# Mutating a nanobody against an Hcy-binding domain protein

The target was an Hcy-binding domain-containing protein from Miridae, possibly a single domain of it.

Target sequence: MHVFNVFPDIIVAGAVGSINAWRADGSEYSGEFCSGISRKDYISKHRPRVQALVDGGIDFFAFETLPCSEEALALIDLLKEFPGVKGWISFFGRNTTEISNGEKFAEAAIKCWERGRDQLVAVGVNCLDPAWVTPLFLSLKAADPTVPFVAYPNSGEKYDTAAKKWTPCESQKSVADYLPEWLDMGIAYVGGCCRNSAKDLRDMKRALDAWKEGRN

Starting nanobody, numbered sequentially along the chain: QVQLVESGGGLVQPGGSLRLSCAASGFTVRGVIVAWFRQAPGKEREGVSWLNPILDTITYVDSVKDRFTISRHNANNTVYLQMNMLKPEDTAIYYCAAYVGISIGSLILFVAYWGQGTQVTVSS

Structure prediction before any mutation:
């Protein structure tokens, strides 16, 4: 079986995080500075790095760990300056319904999808407790089931925005334990983010293999 | 529940045309790689065509190039395969696939959701 070798093209991806990550203070998780930055300012701050990555030959952007919809919308507008370059948007999820700054995930995701669907392949969440992925995904499906969803949560630890520190995930289940559920829900893209180990990766492969056998 | 349903197969004479449809439910085809595969009697399932939305590219195996066209209609969540100049060797069950991307470390795997297939028979 050679199903895994169906893509003859090489994909060159560039990961771009929030400008708040440049502070190294966790503000991309807290959303602390989002209200002080305009759409135009976000674009101006991101353009040099985005331009450099495009000049370096990337085909795809992962705009990830975003704390607010205004930064995400700015990145989408900036992406329009580069026709033919695709990407996805993923927010930091601070609980089962909200992103870093307190916006409802589903509302932020739909705004991004409606504005950027010509160049976005998915919208979702990353760097969060895996237990929160299903409620966040369901909230999006309830608002608009046509939006493709991406999730790459942590394993073991999550950032606690109230305590401003890394704490153990509430879930006893790993990403691999959730994987069959998310696949059955129609997730478009899934992976691991921060704090994943080699064991986590082996468990994901085992879960994937078992899920494939159960479906065929 | 995720489901892909193929239709549009049938019996056609050599040189004829068919258009296959793959209707998706519980899963949105717009953001993901979609593909057609086929399986002739006694043979392994083989890829026919792929539509890659990440790179905005379309790929065909050499044996169907210039005869088959893959397309996607987002409003009805459906993938199509237009098959022209059909030959007896195109006789097979045709399967639609849609892929989820799975990251395991630095490796990205793609796992297919499959339809049940639709029979295409090319014979005089």
């Amino acid at each position: 079986m050679h199903v895994f070798n169906v893509f003859p093209d090489i994909i060159v991806a560039g990961a771009v995080g929030s400008i708040n990550a440049w502070r190294a203070d966790g503000s991309e998780y807290s959303g602390e500075f989002c209200s002080g930055i305009s759409r135009k300012d976000y674009i101006s701050k991101h353009r040099p790095r985005v331009q450099a990555l495009v000049d370096g030959g990337i085909d795809f952007f992962a705009f990830e760990t975003l704390p607010c919809s205004e930064e995400a919308l700015a990145l989408i507008d900036l992406l329009k300056e580069f026709p033919g370059v695709k990407g996805w948007i993923s927010f930091f999820g601070r609980n089962t319904t909200e992103i870093s700054n307190g916006e409802k995930f589903a509302e932020a995701a739909i705004k991004c999808w409606e504005r950027g669907r010509d160049q976005l392949v998915a919208v979702g969440v990353n760097c969060l407790d895996p237990a929160w992925v299903t409620p966040l995904f369901l909230s999006l499906k309830a608002a608009d089931p046509t939006v493709p969803f991406v999730a790459y949560p942590n394993s073991g630890e999550k950032y606690d925005t109230a305590a401003k520190k890394w704490t153990p995930c509430e879930s006893q289940k790993s990403v691999a334990d959730y994987l069959p559920e998310w696949l059955d829900m129609g997730i478009a893209y899934v992976g691991g983010c921060c704090r994943n180990s080699a064991k986590d990766l082996r468990d994901m492969k085992r879960a994937l293999d078992a899920w494939k056998e159960g479906r065929n | 529940q995720v489901q892909l349903v193929e239709s549009g197969g049938g019996l056609v004479q050599p040189g004829g045309s068919l258009r296959l449809s793959c209707a998706a439910s519980g899963f949105t085809v717009r953001g993901v790689i979609v593909a057609w595969f086929r399986q002739a009697p006694g043979k392994e399932r083989e890829g026919v065509s792929w539509l890659n939305p990440i790179l905005d590219t379309i790929t065909y195996v050499d044996s169907v190039k210039d005869r088959f066209t893959i397309s996607r209609h987002n409003a009805n969540n459906t993938v199509y395969l237009q098959m022209n100049m059909l030959k007896p060797e195109d006789t097979a069950i045709y399967y639609c696939a849609a892929y989820v991307g799975i990251s395991i470390g630095s490796l990205i795997l793609f796992v297919a959701y499959w339809g049940q297939g639709t029979q295409v028979t090319v014979s005089s």

All structures and binding outcomes described here are computed predictions, and none was measured.

## F110M

F110M, in the nanobody's CDR3, was predicted to be neutral. The phenylalanine had rested against target F7, whereas methionine found no steady partner. That aromatic contact seemed dispensable at this stage, and the starting sequence remained the best design so far.

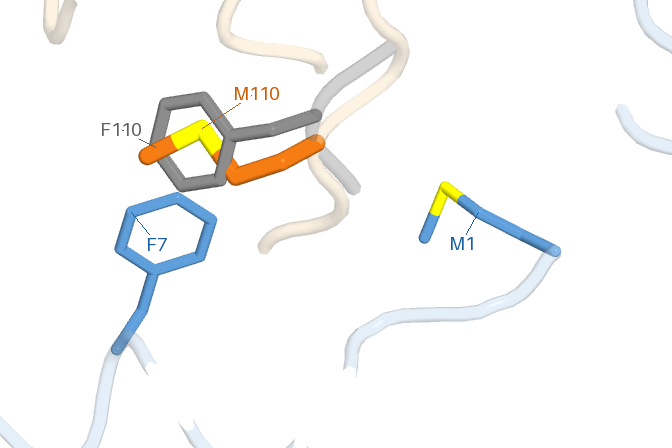
F110M near target M1 and F7, with the old side chain in gray, the new one in orange and target residues in blue. Each close-up shows one of several predicted models, with close polar atoms joined by dashes; the description keeps to bonds found in a majority of the models.

## V32I

The CDR1 mutation V32I left predicted binding essentially unchanged. Isoleucine met target A188 and Y189 just as valine had, so the extra carbon apparently fitted without adding anything useful. Valine was retained.

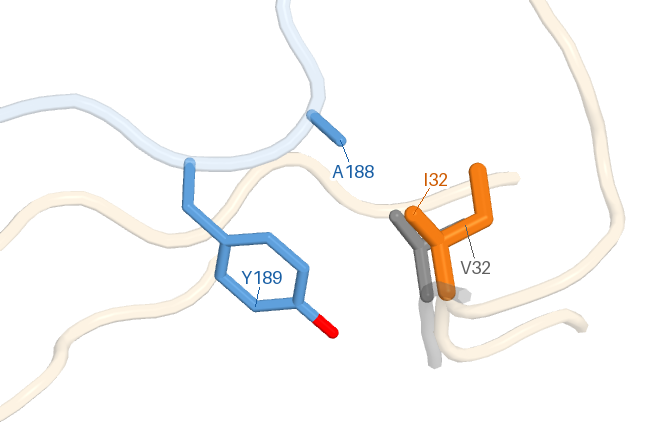
V32I beside target A188 and Y189.

## T28E

T28E was predicted to weaken binding. In CDR1, threonine had hydrogen-bonded to the backbone of target P145 and T146. Glutamate still lay against both but lost the bonds, probably because its carboxylate cannot donate to backbone carbonyls as a hydroxyl can. Threonine stayed.

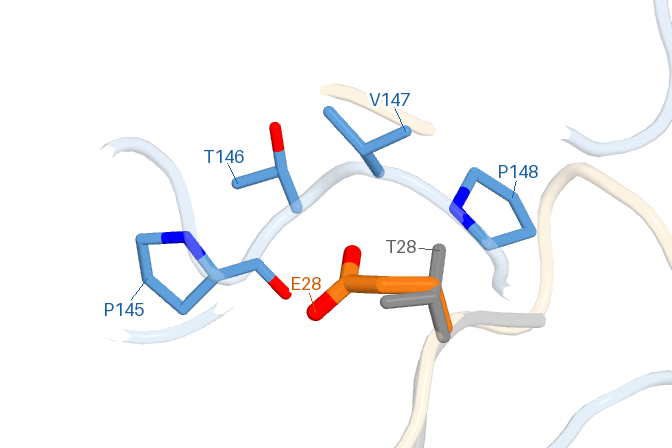
T28E along the target loop from P145 to P148.

## N52D

N52D made binding far less likely, by the model, and was discarded. This CDR2 asparagine had only grazed target I11, and the variant could not be placed reliably on the target. A charge near a hydrophobic strand may be costly, but so faint a contact does not explain the size of the effect.

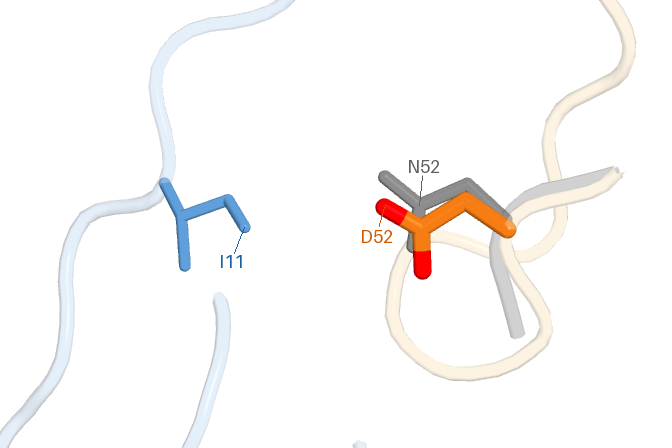
N52D near target I11, with the variant laid onto the earlier design's pose.

## I102F

I102F was expected neither to help nor to hurt. At this CDR3 position, isoleucine's contact with target L208 gave way to phenylalanine's with L179 and V190, and nanobody S106 gained a backbone hydrogen bond to target A13. One hydrophobic fit seemed as good as the other, and isoleucine was kept.

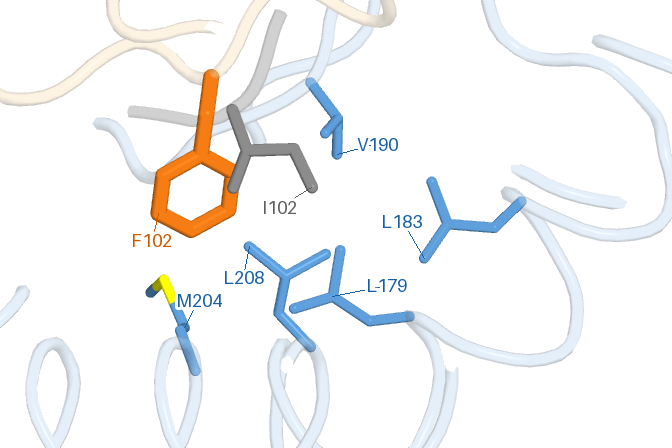
I102F among target L179, L183, V190, M204 and L208.

## L109V

L109V was predicted to strengthen binding and became the best design so far. The CDR3 leucine had no consistent partner, and valine merely brushed target I10, so direct contacts hardly account for the gain. Valine's preference for an extended backbone may have helped this segment lie along the target's strand.

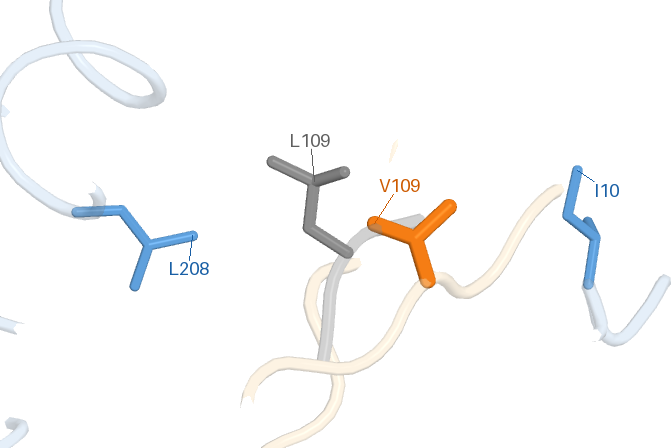
L109V with target I10 and L208.

## G101M

G101M was predicted to destabilize the complex and was dropped. The CDR3 glycine had formed backbone hydrogen bonds with target A188 and V190. Methionine preserved these and reached target W88 and Y189, but CDR2 lost its contacts from I54 to target Y189 and from D56 to target K86. The added side chain may have disturbed the neighboring fit.

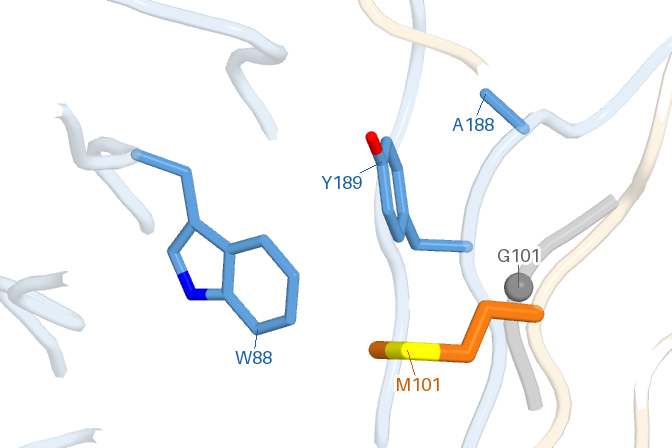
G101M beside target W88, A188 and Y189.

## D56L

D56L, in CDR2, was expected to hurt binding. Aspartate had formed a salt bridge with target K86, while leucine could only lean against the lysine. A bulky hydrophobic group probably made a poor neighbor for that charge, and the mutation was not kept.

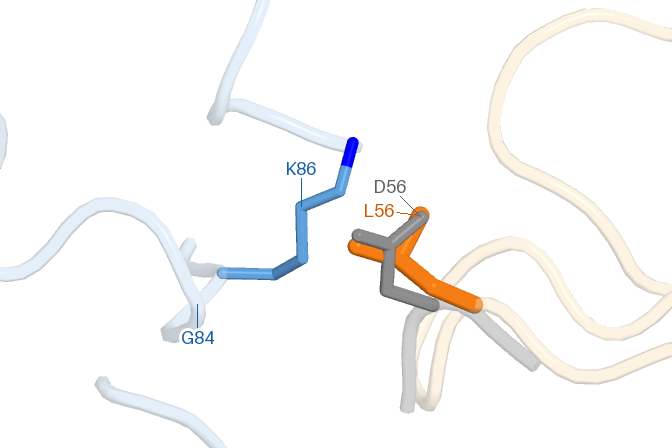
D56L near target G84 and K86.

## I54L

The model found binding more likely with I54L, which joined L109V in the best design so far. Both CDR2 side chains sat against target I11, F60 and Y189, although nanobody L55 lost touch with target D59 in the variant. With the same partners at position 54, the gain may reflect shape: leucine branches farther from the backbone and could suit this hydrophobic patch better.

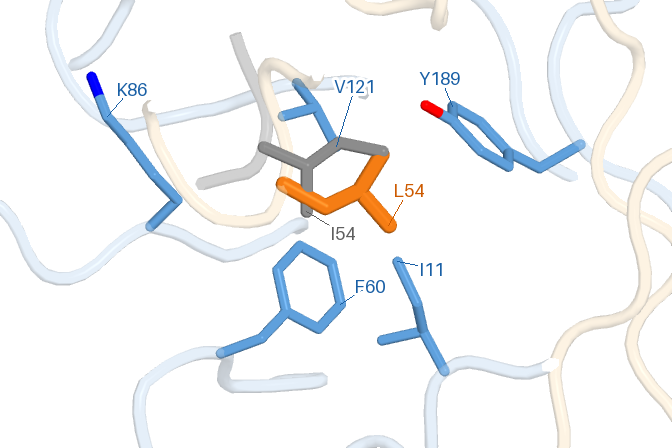
I54L among target I11, F60, K86, V121 and Y189.

## F110L

F110L was predicted to be deleterious and was set aside. By now F110 contacted target F7 and I11 and made a backbone hydrogen bond with D9; leucine retained only F7. The pose shifted, breaking the backbone bonds from nanobody S106 and I108 to target A13 and I11. Methionine had been tolerated in the starting design, so the cost may lie in leucine's shape or in how the interface had since changed.

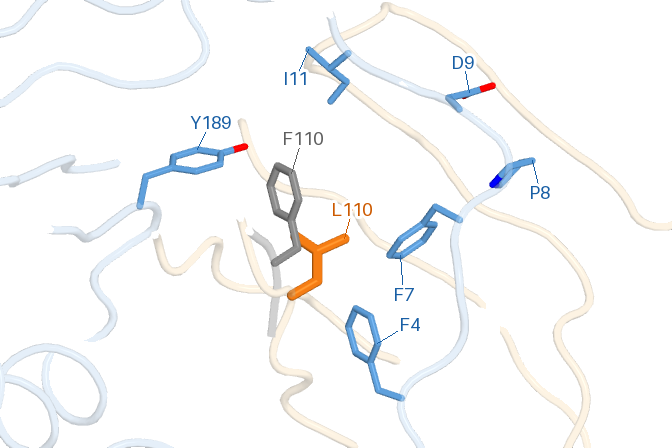
F110L with target F4, F7, P8, D9, I11 and Y189.

## R30S

Predicted binding weakened with R30S. The CDR1 arginine had lain against target W113 and R117 and formed a salt bridge with D118. Serine made only glancing contact with target W113 and P148, and the nanobody shifted, losing CDR3 backbone bonds to target I11 and A13. Arginine's reach and charge apparently outweighed any repulsion from R117, and it was retained.

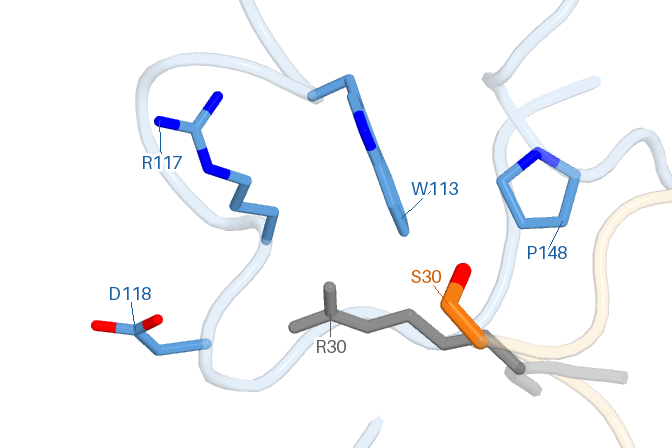
R30S near target W113, R117, D118 and P148.

## P53L

P53L was predicted to destabilize the complex severely and went no further. Proline had only skimmed target K86 and V121, yet the model found no dependable binding arrangement for the variant. The contacts offer little explanation; proline's ring may have held CDR2 in shape.

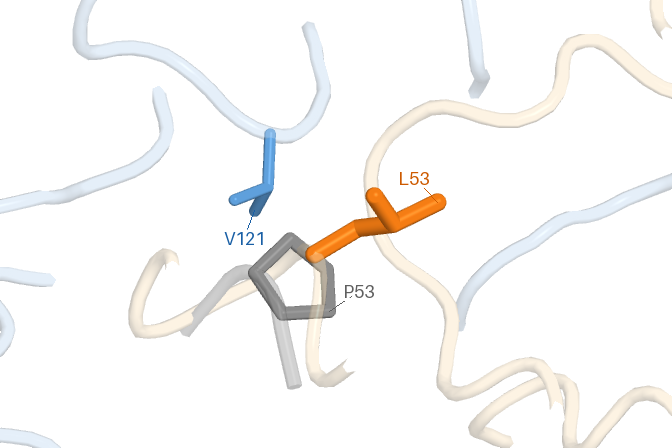
P53L near target V121, with the variant laid onto the earlier design's pose.

## G31A

G31A was expected to hurt. Alanine kept this CDR1 position's backbone hydrogen bond to target Y189 and added contact with P148. However, nanobody T28 lost its packing against target T146, and nanobody R30 lost its salt bridge to D118. Even a methyl group seemed enough to unsettle the loop, so glycine stayed.

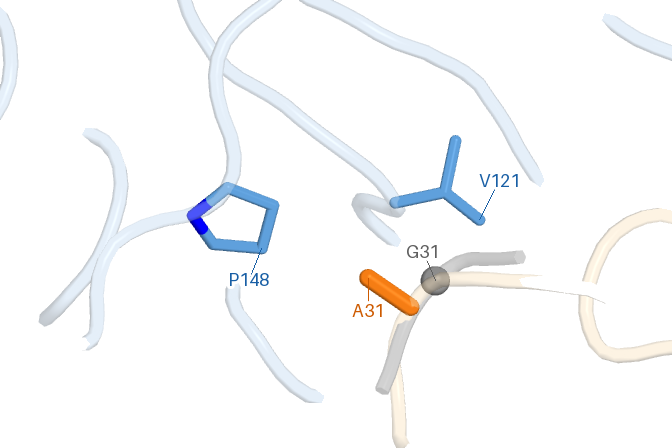
G31A beside target V121 and P148.

## S103L

S103L was predicted to stabilize the complex and was added to the best design so far. Leucine maintained serine's backbone hydrogen bond with target V190 while extending CDR3's reach to W88 and Y152. Nearby, nanobody Y99 and V109 settled against target P8 and I10, and F110 left F7. Covering aromatic surface that the small, polar serine had left unused probably explains the benefit.

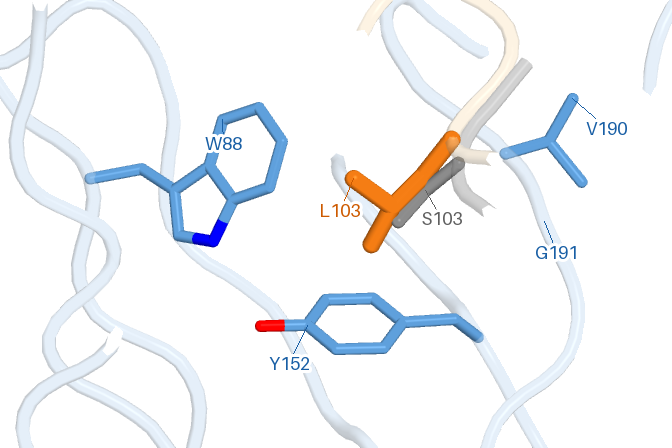
S103L among target W88, Y152, V190 and G191.

## D56G

D56G made no appreciable difference to predicted binding and was not carried forward. Glycine gave up the salt bridge and scarcely reached target K86. That ion pair therefore seemed optional, suggesting that the earlier D56L penalty came more from introducing leucine than from removing the charge.

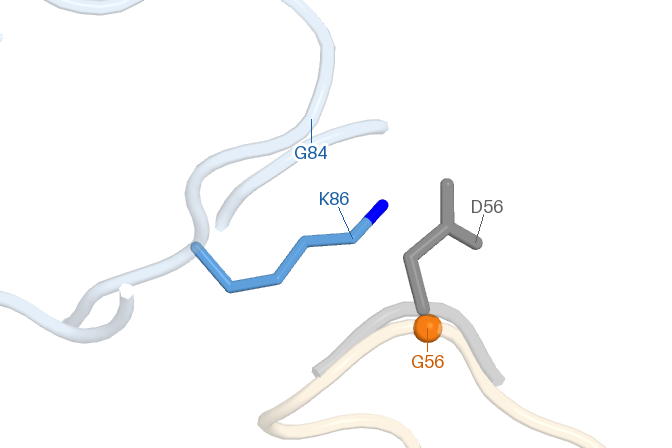
D56G near target G84 and K86.

## G101S

G101S was predicted to weaken binding greatly, and glycine was again retained. Serine kept the backbone bonds to target A188 and V190 and touched Y189, but nanobody I33 and Y99 lost target P8, and framework V2 lost target R215. Together with G101M, this suggests that the position accommodates side chains poorly. The contacts do not show why the smaller one cost more.

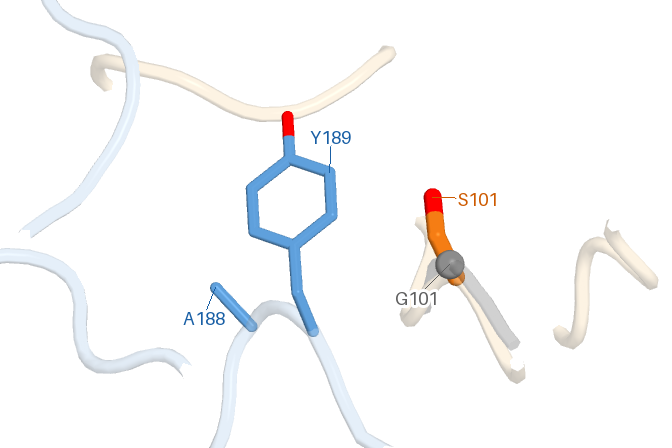
G101S beside target A188 and Y189.

## Y113F

The effect of Y113F, at the end of CDR3, was predicted to be neutral. Phenylalanine stayed against target W211 but lost tyrosine's contact with R215 and its hydrogen bond to the L183 backbone. The ring appeared to matter more than the hydroxyl, and tyrosine remained.

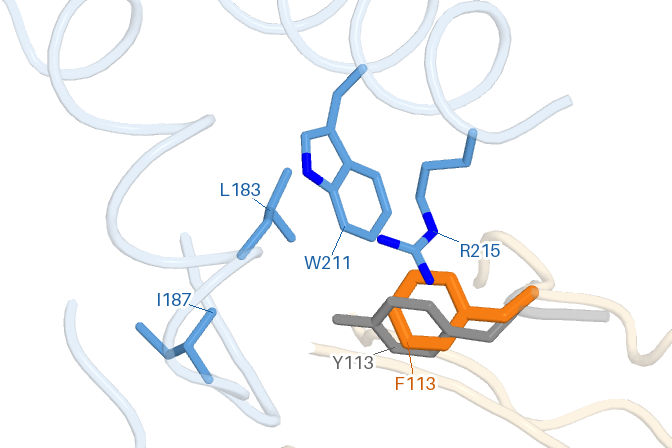
Y113F among target L183, I187, W211 and R215.

## Y99R

With Y99R, binding became less likely by the model, and the variant was dropped. The CDR3 tyrosine had covered target P8, whereas arginine lay against F7. Nanobody I33 and V109 also lost their contacts with target P8 and I10. A flexible, charged side chain probably suited this nonpolar stretch less well than an aromatic ring.

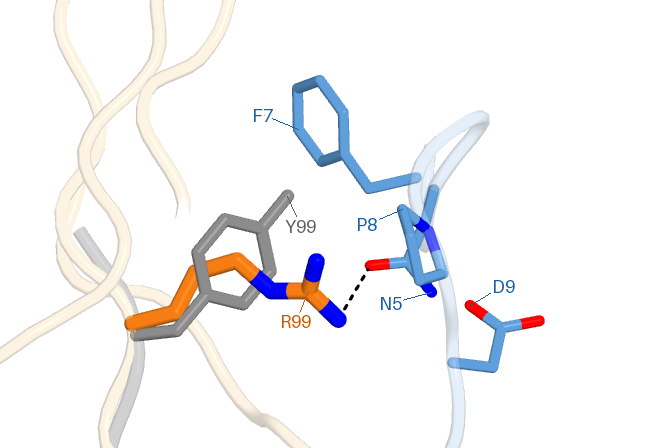
Y99R with target N5, F7, P8 and D9.

## The final design: I54L/S103L/L109V

The best design overall carried I54L/S103L/L109V. It was predicted to bind far more strongly than the starting nanobody, with a confidently modelled interface.

Final sequence: QVQLVESGGGLVQPGGSLRLSCAASGFTVRGVIVAWFRQAPGKEREGVSWLNPLLDTITYVDSVKDRFTISRHNANNTVYLQMNMLKPEDTAIYYCAAYVGILIGSLIVFVAYWGQGTQVTVSS

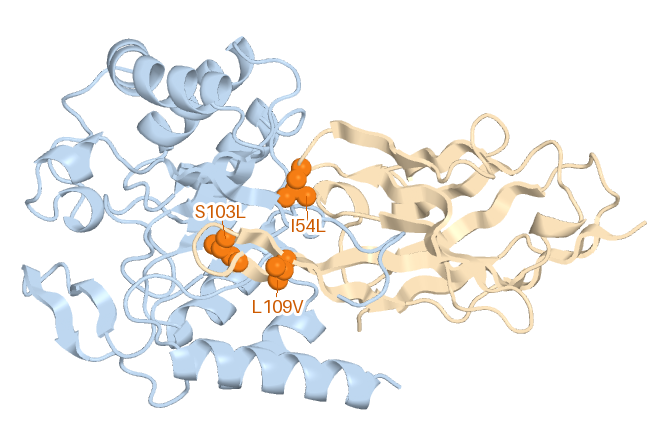
The final complex, with the target in pale blue, the nanobody in pale orange and the mutated side chains as orange spheres.

## What this target asks of a binder

The predictions favor a CDR3 that pairs its backbone with the target: nanobody G101 and L103 with target A188 and V190, and nanobody S106 and I108 with target A13 and I11. Around these bonds they favor well-fitted hydrophobic side chains: leucine at 103 against target W88 and Y152, leucine at 54 against I11, F60 and Y189, and valine at 109 beside I10. Aromatic rings suit positions 99 and 110 near target P8, and 113 against target W211.

In CDR1, the model prefers threonine at 28 for bonding to the target backbone and arginine at 30 for reaching target W113 and D118. It allows some latitude at nanobody positions 32, 102 and 113, and accepts aspartate or glycine at 56.

The predictions argue against adding side chains at nanobody G31 or G101, placing leucine at 56 or 110, and introducing charge at 28, 52 or 99. They also favor leaving N52 and P53 intact, however little of the target these residues touch.